The surface covered by this nanobody brings together helices and neighboring loops of a four helix bundle protein from Bacteroidota, and it mixes nonpolar side chains with charged ones. All structures and binding effects here come from computation, not from measurement.

Target sequence: MVLIEKAIMQDFRKLMVWQKAHQLVLEVYRVSNRFPKEEVYGLTNQLRRASVSIPANIAEGCGKYSDKDIANYFQISLGSLHETEYYFLLCKELGYLTPEEHASLQAVLQAIKAMLIRLIQKVRQAS

Starting nanobody: DVQLQASGGGSVQAGGSLRLSCVASQNIANIIYLGWYRQVPGSQRERVALILGGATMYAGSVEGRFTISRDNAKNSIYLQMNNLKPEDSAVYYCRAIDDGDYWGQGTQVTVSS

The two are predicted to dock like this:
């Protein structure tokens, strides 16, 4: 039982898109530690939840067998990515992120987006 | 255009092993979707194993018995089939999806009880 769970987790860890998404989450937690305390139950919480959902849904998709199910979970991840993109913009315009911090986060997010879109396209093409 | 050449099929007794190979005409390192399918006469092809961006996935009927892998240096995809059963008898096809959708010619696997 443990060996099967370990093997599944190992498979998604080999995905470059998951690795980049995981690193993005770590960076989101790092930068949002400095957000105003008023946002702890607001924008900080919402940004963190959206960003965590990106790699979480990629990992979930890797545990599915059908192309349709794989694509559905990757699509959910892409939705969470778009939500995170909005929060990056909002945090910049509120002054919680510097323009430089926003540009750095946005560049990583765009790379993840491109990889996710390609994965979804190939899986759906196979259906 | 990617051309795929499948080989390694043959006849084996139940419980035996076979290793299928699929050699691509060009570099497969950037190909995201690489799979093995099988077809029994009168049925549609079914996917049995997939490499998707480095992650591997298997049909439930072969999980734990089959292993898909690739060797980018040899432009090759493999299917290691262990503990073979008569119901694994089929023509096996490799598939690559890049700009186009490419299939190998197939290799016959026959498992005797």
């Amino acid at each position: 039982m443990v060996l099967i769970e370990k093997a599944i987790m190992q498979d998604f860890r080999k995905l470059m898109v998951w690795q980049k998404a995981h690193q993005l989450v770590l960076e989101v937690y790092r930068v949002s530690n400095r957000f105003p305390k008023e946002e702890v139950y607001g924008l900080t919480n919402q940004l963190r939840r959206a960003s965590v959902s990106i790699p979480a849904n990629i990992a979930e998709g890797c545990g599915k067998y059908s192309d349709k199910d794989i694509a559905n979970y990757f699509q959910i991840s892409l939705g969470s990515l778009h939500e995170t993109e909005y929060y990056f913009l909002l945090c910049k315009e509120l002054g919680y992120l510097t323009p430089e911090e926003h540009a750095s986060l946005q560049a990583v997010l765009q790379a993840i987006k491109a990889m996710l879109i390609r994965l979804i396209q190939k899986v759906r093409q196979a259906s | 255009d990617v051309q795929l050449q499948a080989s390694g099929g043959g006849s084996v007794q139940a419980g035996g092993s076979l290793r299928l190979s699929c050699v691509a005409s060009q570099n497969i390192a950037n190909i995201i979707y690489l799979g093995w399918y099988r077809q029994v006469p009168g049925s549609q092809r079914e996917r049995v194993a997939l490499i998707l961006g480095g992650a591997t996935m298997y049909a439930g009927s072969v999980e734990g018995r089959f292993t898909i892998s690739r060797d980018n240096a040899k432009n090759s995809i493999y299917l290691q089939m262990n503990n073979l059963k008569p119901e694994d008898s089929a023509v096996y096809y490799c598939r690559a999806i890049d700009d186009g959708d490419y299939w190998g010619q197939g290799t016959q696997v026959t498992v005797s009880s």

Residues are numbered sequentially along each chain, without an antibody numbering scheme. At the outset, the binder's CDR2 lies against target F74, L119 and V123 and reaches D11, L15, C62 and I70. CDR1 meets target R118, D67 and A126, while CDR3 runs along K122, Q125 and A126. Framework residue R47 forms a salt bridge with target D67 and a hydrogen bond to the backbone of target Y65. Every swap is in the binder, and the starting design is the first running best.

## Round 1: L52Y + D98N

Binder L52 in CDR2 nestles against target F74, L119 and V123, and the backbone of D98 in CDR3 hydrogen-bonds to target K122. The pair comes out behind in the prediction. No reliable binding arrangement emerges, so the cost of a bulkier ring cannot be separated from that of a lost charge.

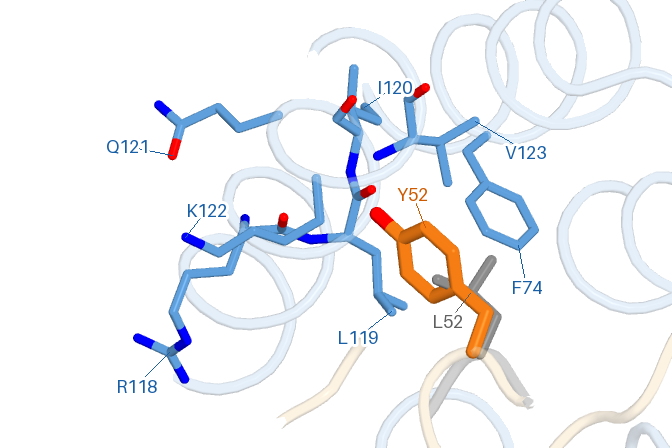
L52Y laid onto the earlier pose near target F74, L119 and V123, with the old side chain gray, the new one orange and target residues blue. Only one of the repeated predictions is pictured each time, with dashes for its possible hydrogen bonds; the text goes by what most predictions agree on, which may be fewer bonds.

## Round 2: Y58L + I97L + D98Y

In CDR2, Y58 grazes target Y65. In CDR3, I97 rests on target Q125 and A126, and D98 bonds to K122. The modelled interaction gets much weaker. The variant has no dependable pose, and no single swap can be blamed.

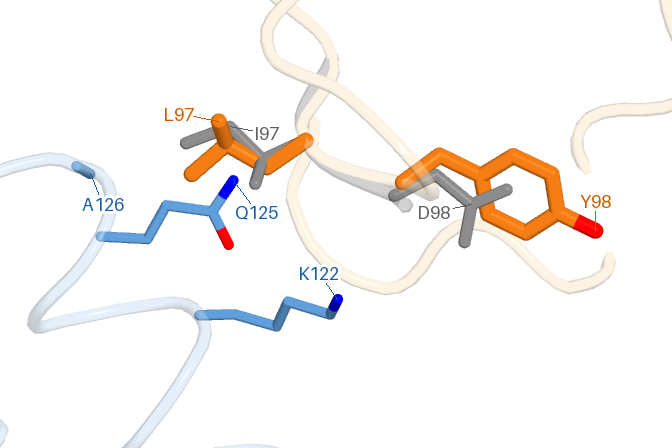
I97L + D98Y superimposed on the earlier pose beside target K122, Q125 and A126.

## Round 3: L52Y

The leucine that sits among target F74, L119 and V123 now changes alone. This is predicted to impair binding severely, more so than in round 1, and the placement is again uncertain. Tyrosine is probably too large, or its hydroxyl too polar, for this nonpolar patch.

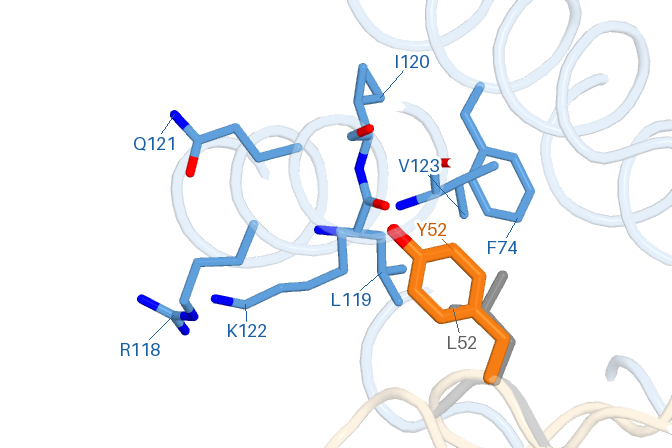
L52Y overlaid on the earlier pose near target F74, L119 and V123.

## Round 4: L52V

The same leucine, in contact with target F74, L119 and V123, becomes one carbon smaller. The swap is computed to be strongly unfavorable and yields no trustworthy pose. Valine may be too short to fill the patch. With both a larger and a smaller residue trailing, the site seems to select for shape as well as hydrophobicity.

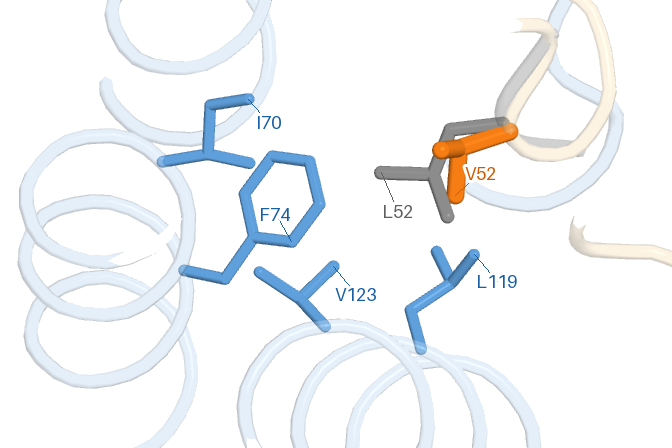
L52V placed on the earlier pose among target I70, F74, L119 and V123.

## Round 5: G53D + G54N

Both CDR2 glycines only brush target K14 and L15. The predicted effect is positive, and the pair enters the running best. Binder D53 lies lightly against target L15 and M16, and N54 against K14. Such faint contacts explain little, though replacing flexible glycines may steady the loop.

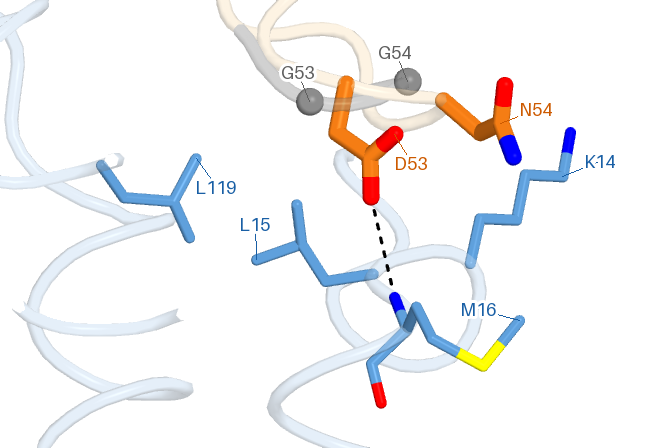
G53D + G54N next to target K14, L15 and M16.

## Round 6: I32K + I97Y

I32 in CDR1 leans on target R118, and I97 on Q125 and A126. The variant falls far behind in the prediction and cannot be placed with confidence. Lysine may be repelled by target R118 and K122, or tyrosine may crowd the end of the helix.

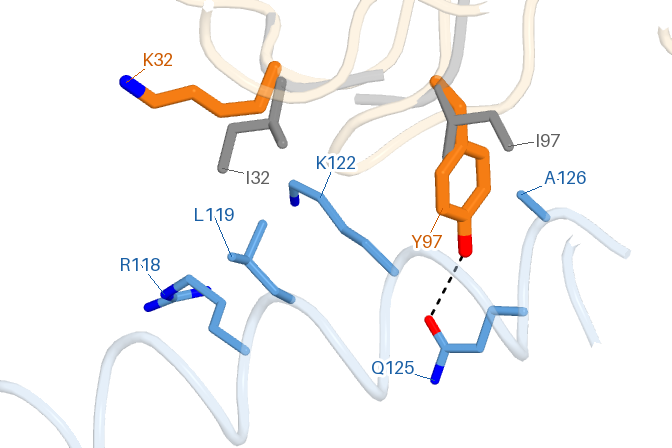
I32K + I97Y near target R118, K122, Q125 and A126.

## Round 7: T56P

T56 in CDR2 hydrogen-bonds to target D11 in the starting design but barely reaches it in the running best. The modelled interaction gets much stronger, and proline is carried forward. P56 packs against D11, while binder framework residue E63 leaves target I8 to contact and hydrogen-bond with Y65. The gain may come from a better seating of the loop as much as from the ring's own contact.

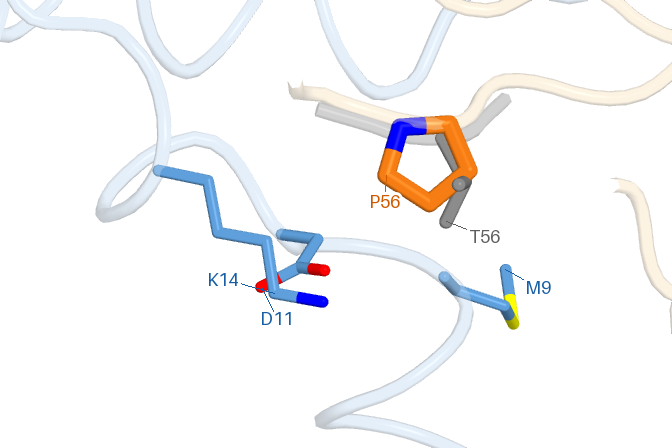
T56P beside target M9, D11 and K14.

## Round 8: M57L

M57 in CDR2 lies across target C62 and I70. Predicted binding is essentially unchanged, so the running best keeps methionine. Leucine holds C62 but loses I70, and elsewhere binder E63 regains target I8 while D53 slips off L15. The position seems to tolerate either nonpolar side chain.

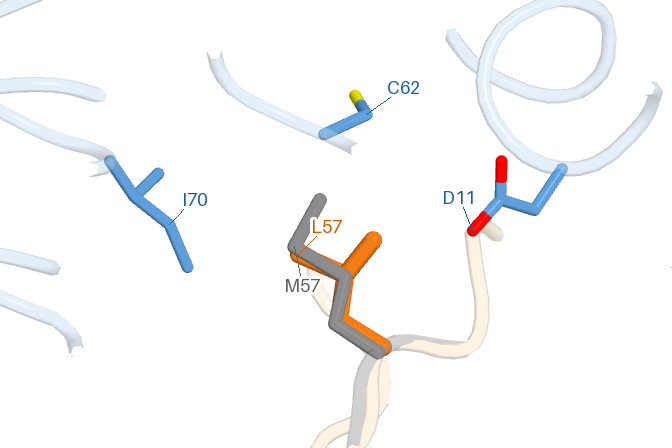
M57L near target D11, C62 and I70.

## Round 9: Y33F + P56E + D101N

Y33 in CDR1 hydrogen-bonds to target D67 and presses on D67, V123 and A126. P56 rests on target D11, and D101 in CDR3 skims Q125. Together the swaps are computed to be unfavorable.

F33 touches K122 and A126 but has no hydroxyl for D67. E56 forms a salt bridge with K14 yet sits close to the like charge of D11, and binder E63 loses target Y65. These costs plausibly outweigh the gains, which include a bond from N101 to the Q125 backbone.

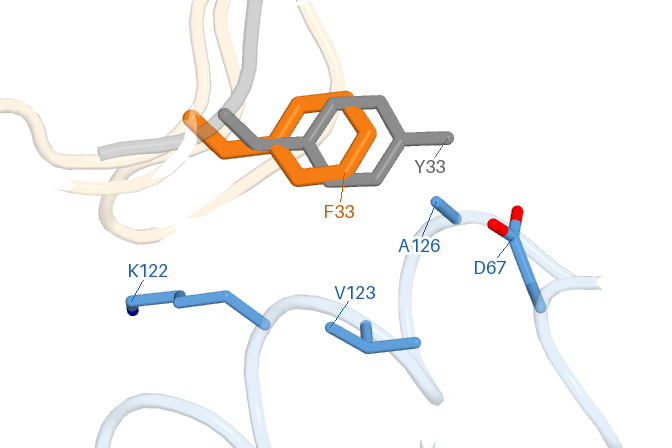
Y33F among target D67, K122, V123 and A126.

## Round 10: D53G + N54E + I97P

Binder D53 contacts target L15, N54 grazes K14, and I97 covers Q125 and A126. The predicted effect is negative. G53 has no lasting contact, E54 still only grazes K14, and P97 hardly reaches A126. Binder D98 trades its backbone bond to K122 for a salt bridge. Lost packing in both loops is a likely cause.

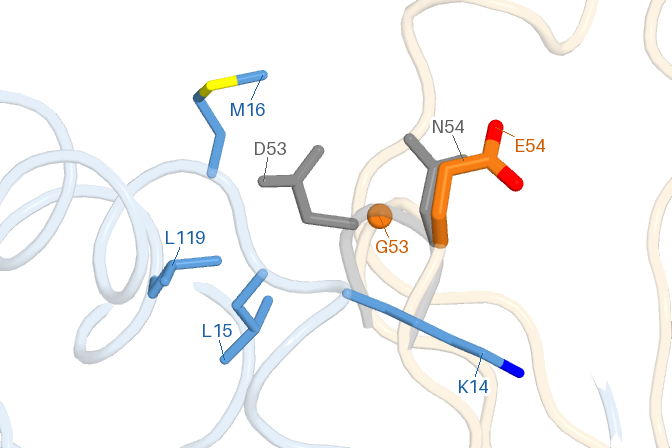
D53G + N54E near target K14, L15 and M16.

## Round 11: I32N + R95N

I32 lies against target R118 and K122. R95 in CDR3 packs on target A126 and hydrogen-bonds to its backbone. The pair is predicted to impair binding greatly, and no convincing pose results. Asparagine probably offers too little nonpolar surface at 32, too little reach at 95, or both.

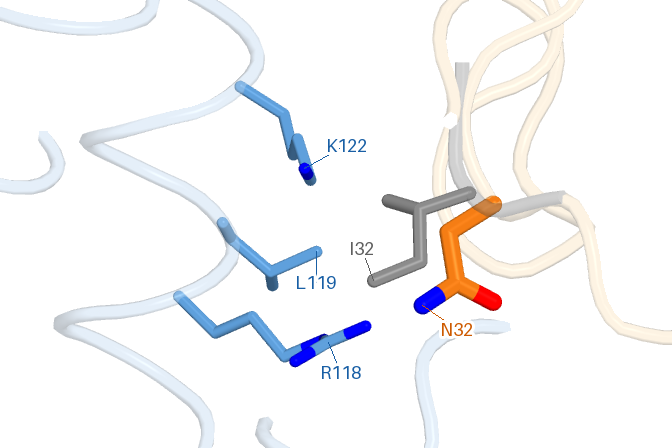
I32N laid onto the earlier pose near target R118, L119 and K122.

## Round 12: D53G + P56I + D98Y

D53 meets target L15, P56 meets D11, and D98 bonds through its backbone to K122. This combination comes out far behind in the prediction. Without a reliable pose, the loss cannot be divided between a possibly looser CDR2 and the new ring in CDR3.

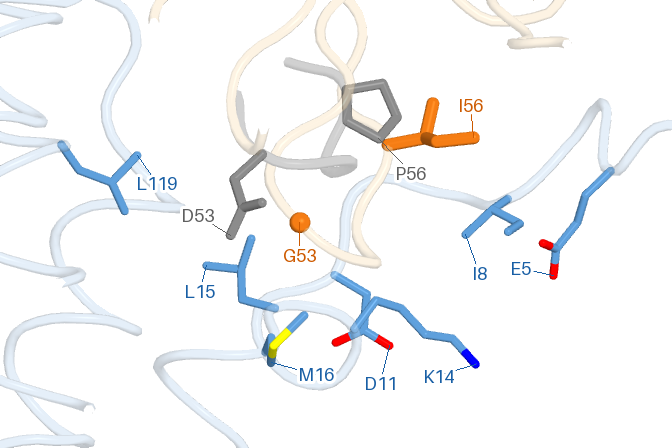
D53G + P56I near target D11, K14, L15 and M16.

## Round 13: I32V + R95K

Conservative swaps now replace I32, which touches target R118 and K122, and R95, which holds A126. The modelled interaction gets weaker. V32 keeps only K122, and K95 loses the hydrogen bond and most of the contact with A126, though binder D101 gains a bond to Q125. Isoleucine's extra carbon, arginine's broad hydrogen-bonding tip, or both appear to matter.

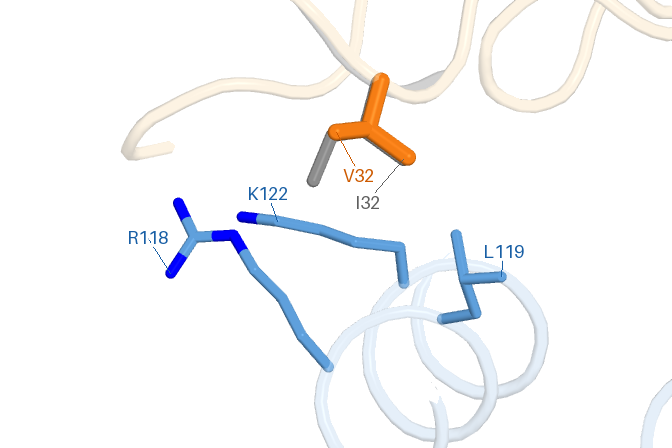
I32V beside target R118, L119 and K122.

## Round 14: Y33R + D53E + D98E

Y33 bonds to target D67 and contacts V123 and A126, D53 touches L15, and D98 bonds to K122. The set is computed to be highly unfavorable, and its pose is unresolved. Both acids keep their charge and arginine could in principle pair with D67, so suitable charge alone seems insufficient when shapes change.

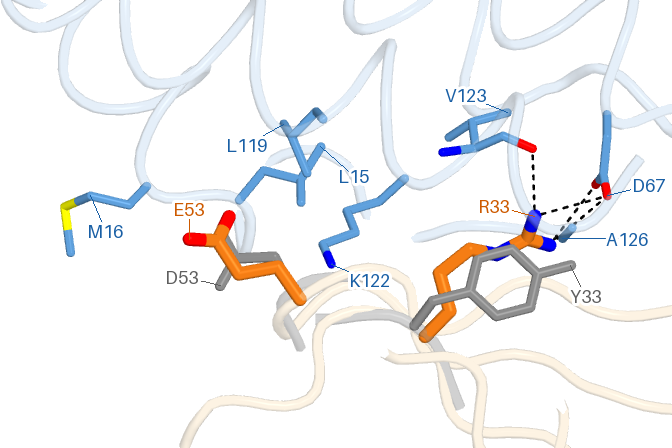
Y33R + D53E near target L15, M16, D67, V123 and A126.

## Round 15: L50I + A59M + R95W

In CDR2, L50 brushes target D67 and I70, and A59 brushes Y65. R95 grips target A126. The predicted effect is strongly negative.

The binder shifts. I50 makes no steady contact, M59 reaches target E5, and W95 touches A126 without the hydrogen bond. Binder R47 loses its bond to Y65, P56 leaves D11, and M57 moves from C62 to I8. The bulkier residues may displace the nanobody, and new CDR1 contacts with R118 and L119 apparently do not compensate.

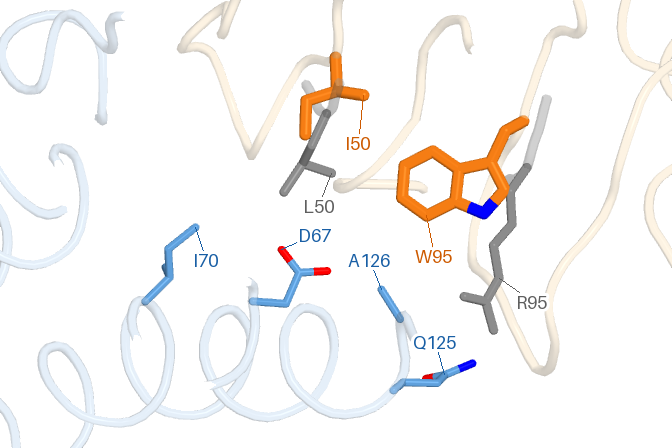
L50I + R95W near target D67, I70, Q125 and A126.

## Round 16: P56R + M57L + A59S

P56 sits on target D11, M57 spans C62 and I70, and A59 just reaches Y65. The trio is predicted to improve binding and becomes the running best.

R56 only grazes D11, L57 keeps C62, and S59 stays at the edge of Y65, against which binder E63 no longer packs. These contacts do not explain the gain. Since M57L alone is neutral in the prediction, the other swaps or the combination may be responsible, perhaps through arginine's attraction to acidic D11.

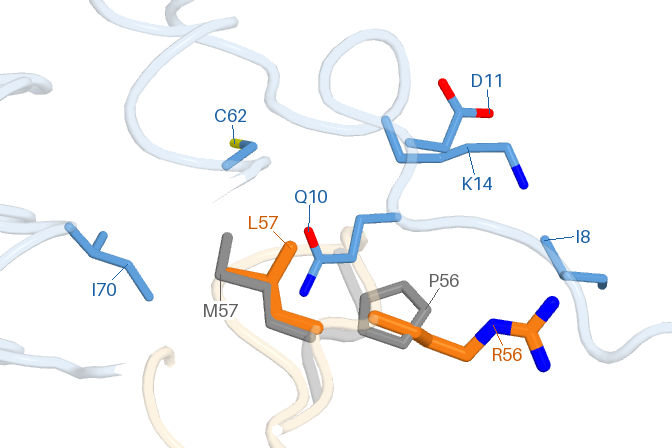
P56R + M57L near target D11, K14, C62 and I70.

## Round 17: D98Y

D98, whose backbone bonds to target K122, changes on its own. The modelled interaction weakens sharply. Y98 keeps that bond, which points to the side chain: tyrosine may be too bulky, or aspartate's charge may help beside the lysine. This swap could also account for much of the loss in rounds 2 and 12.

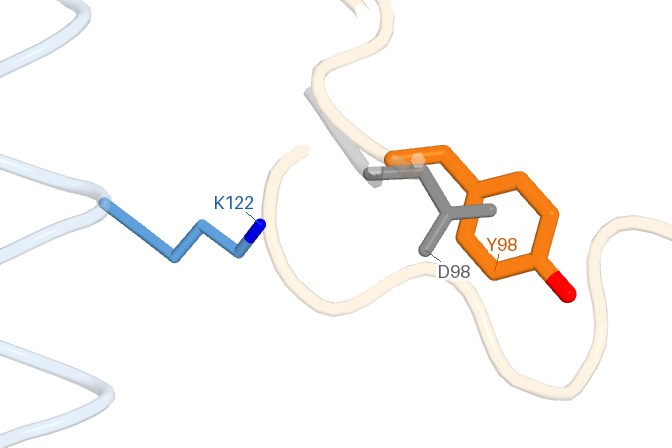
D98Y beside target K122.

## Round 18: S59K + D98T + D99G

S59 skims target Y65, D98 bonds to K122, and neighboring D99 lightly touches K122. The variant ends up far behind in the prediction.

K59 packs on Y65, T98 makes backbone bonds to K122 and Q125, and G99 brushes both. However, binder D53 loses a bond to the target's M16 backbone, and E63 loses its bond to Y65. Those losses, or the removal of two acids near K122, may outweigh the added contacts.

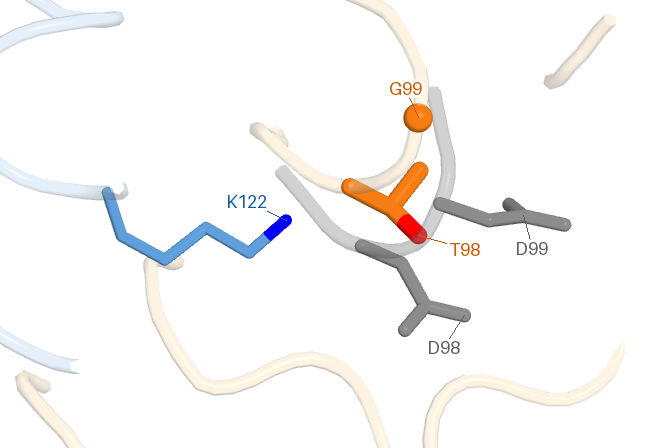
D98T + D99G beside target K122.

## Round 19: A55V

A55 in CDR2 tucks against target L15. The swap is computed to be very unfavorable. V55 touches both K14 and L15, so lost contact is not the explanation. A branched side chain may crowd this spot or strain the loop.

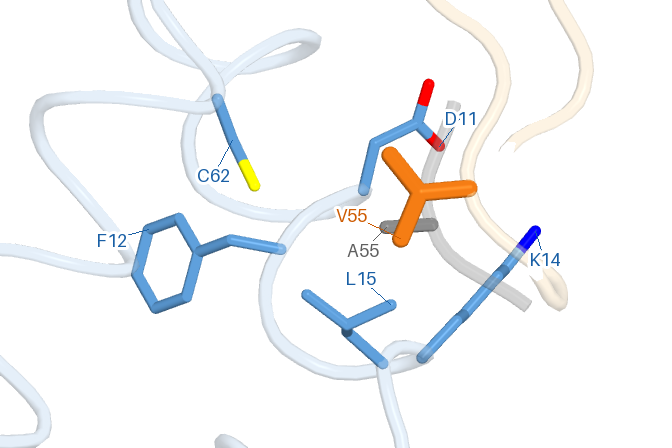
A55V among target D11, F12, K14, L15 and C62.

## What the target wants

The overall best is the round 16 design, carrying G53D + G54N + T56R + M57L + A59S. It comes out far ahead of the start in the prediction, with a confidently modelled interface.

Final nanobody: DVQLQASGGGSVQAGGSLRLSCVASQNIANIIYLGWYRQVPGSQRERVALILDNARLYSGSVEGRFTISRDNAKNSIYLQMNNLKPEDSAVYYCRAIDDGDYWGQGTQVTVSS

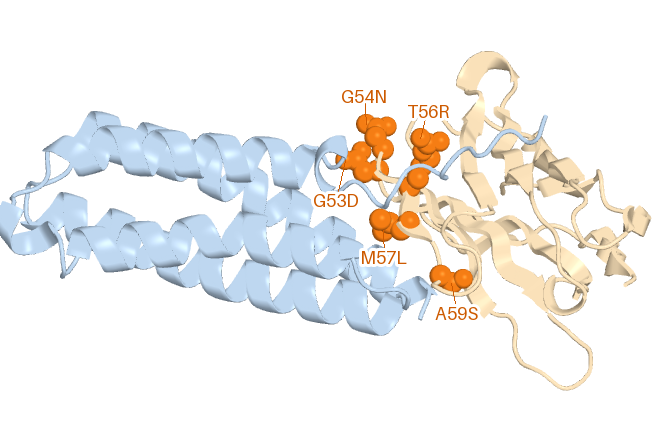
The final complex, with the target pale blue, the binder pale orange and side chains that differ from the start as orange spheres.

Single swaps give the clearest guidance. The predictions favor leucine at binder position 52 against target F74, L119 and V123, a small alanine at 55 against L15, and aspartate over tyrosine at 98 beside K122. Position 57 accepts methionine or leucine against C62. Near D11, position 56 does better with proline than threonine, and arginine serves in the best combination. D53 and N54 are favored as a pair along target K14, L15 and M16.

Evidence from combined swaps is less direct, but it favors keeping I32 on target R118, Y33 with its hydroxyl on D67, R95 bonded to the A126 backbone, and I97 on Q125 and A126. Framework residues R47 and E63, never swapped, add polar contacts around target Y65 and D67.

The predictions argue against resizing L52, enlarging A55 or putting tyrosine at 98, and more tentatively against an acid facing D11 or stripping the acids near K122. They favor a close fit over simply adding contacts.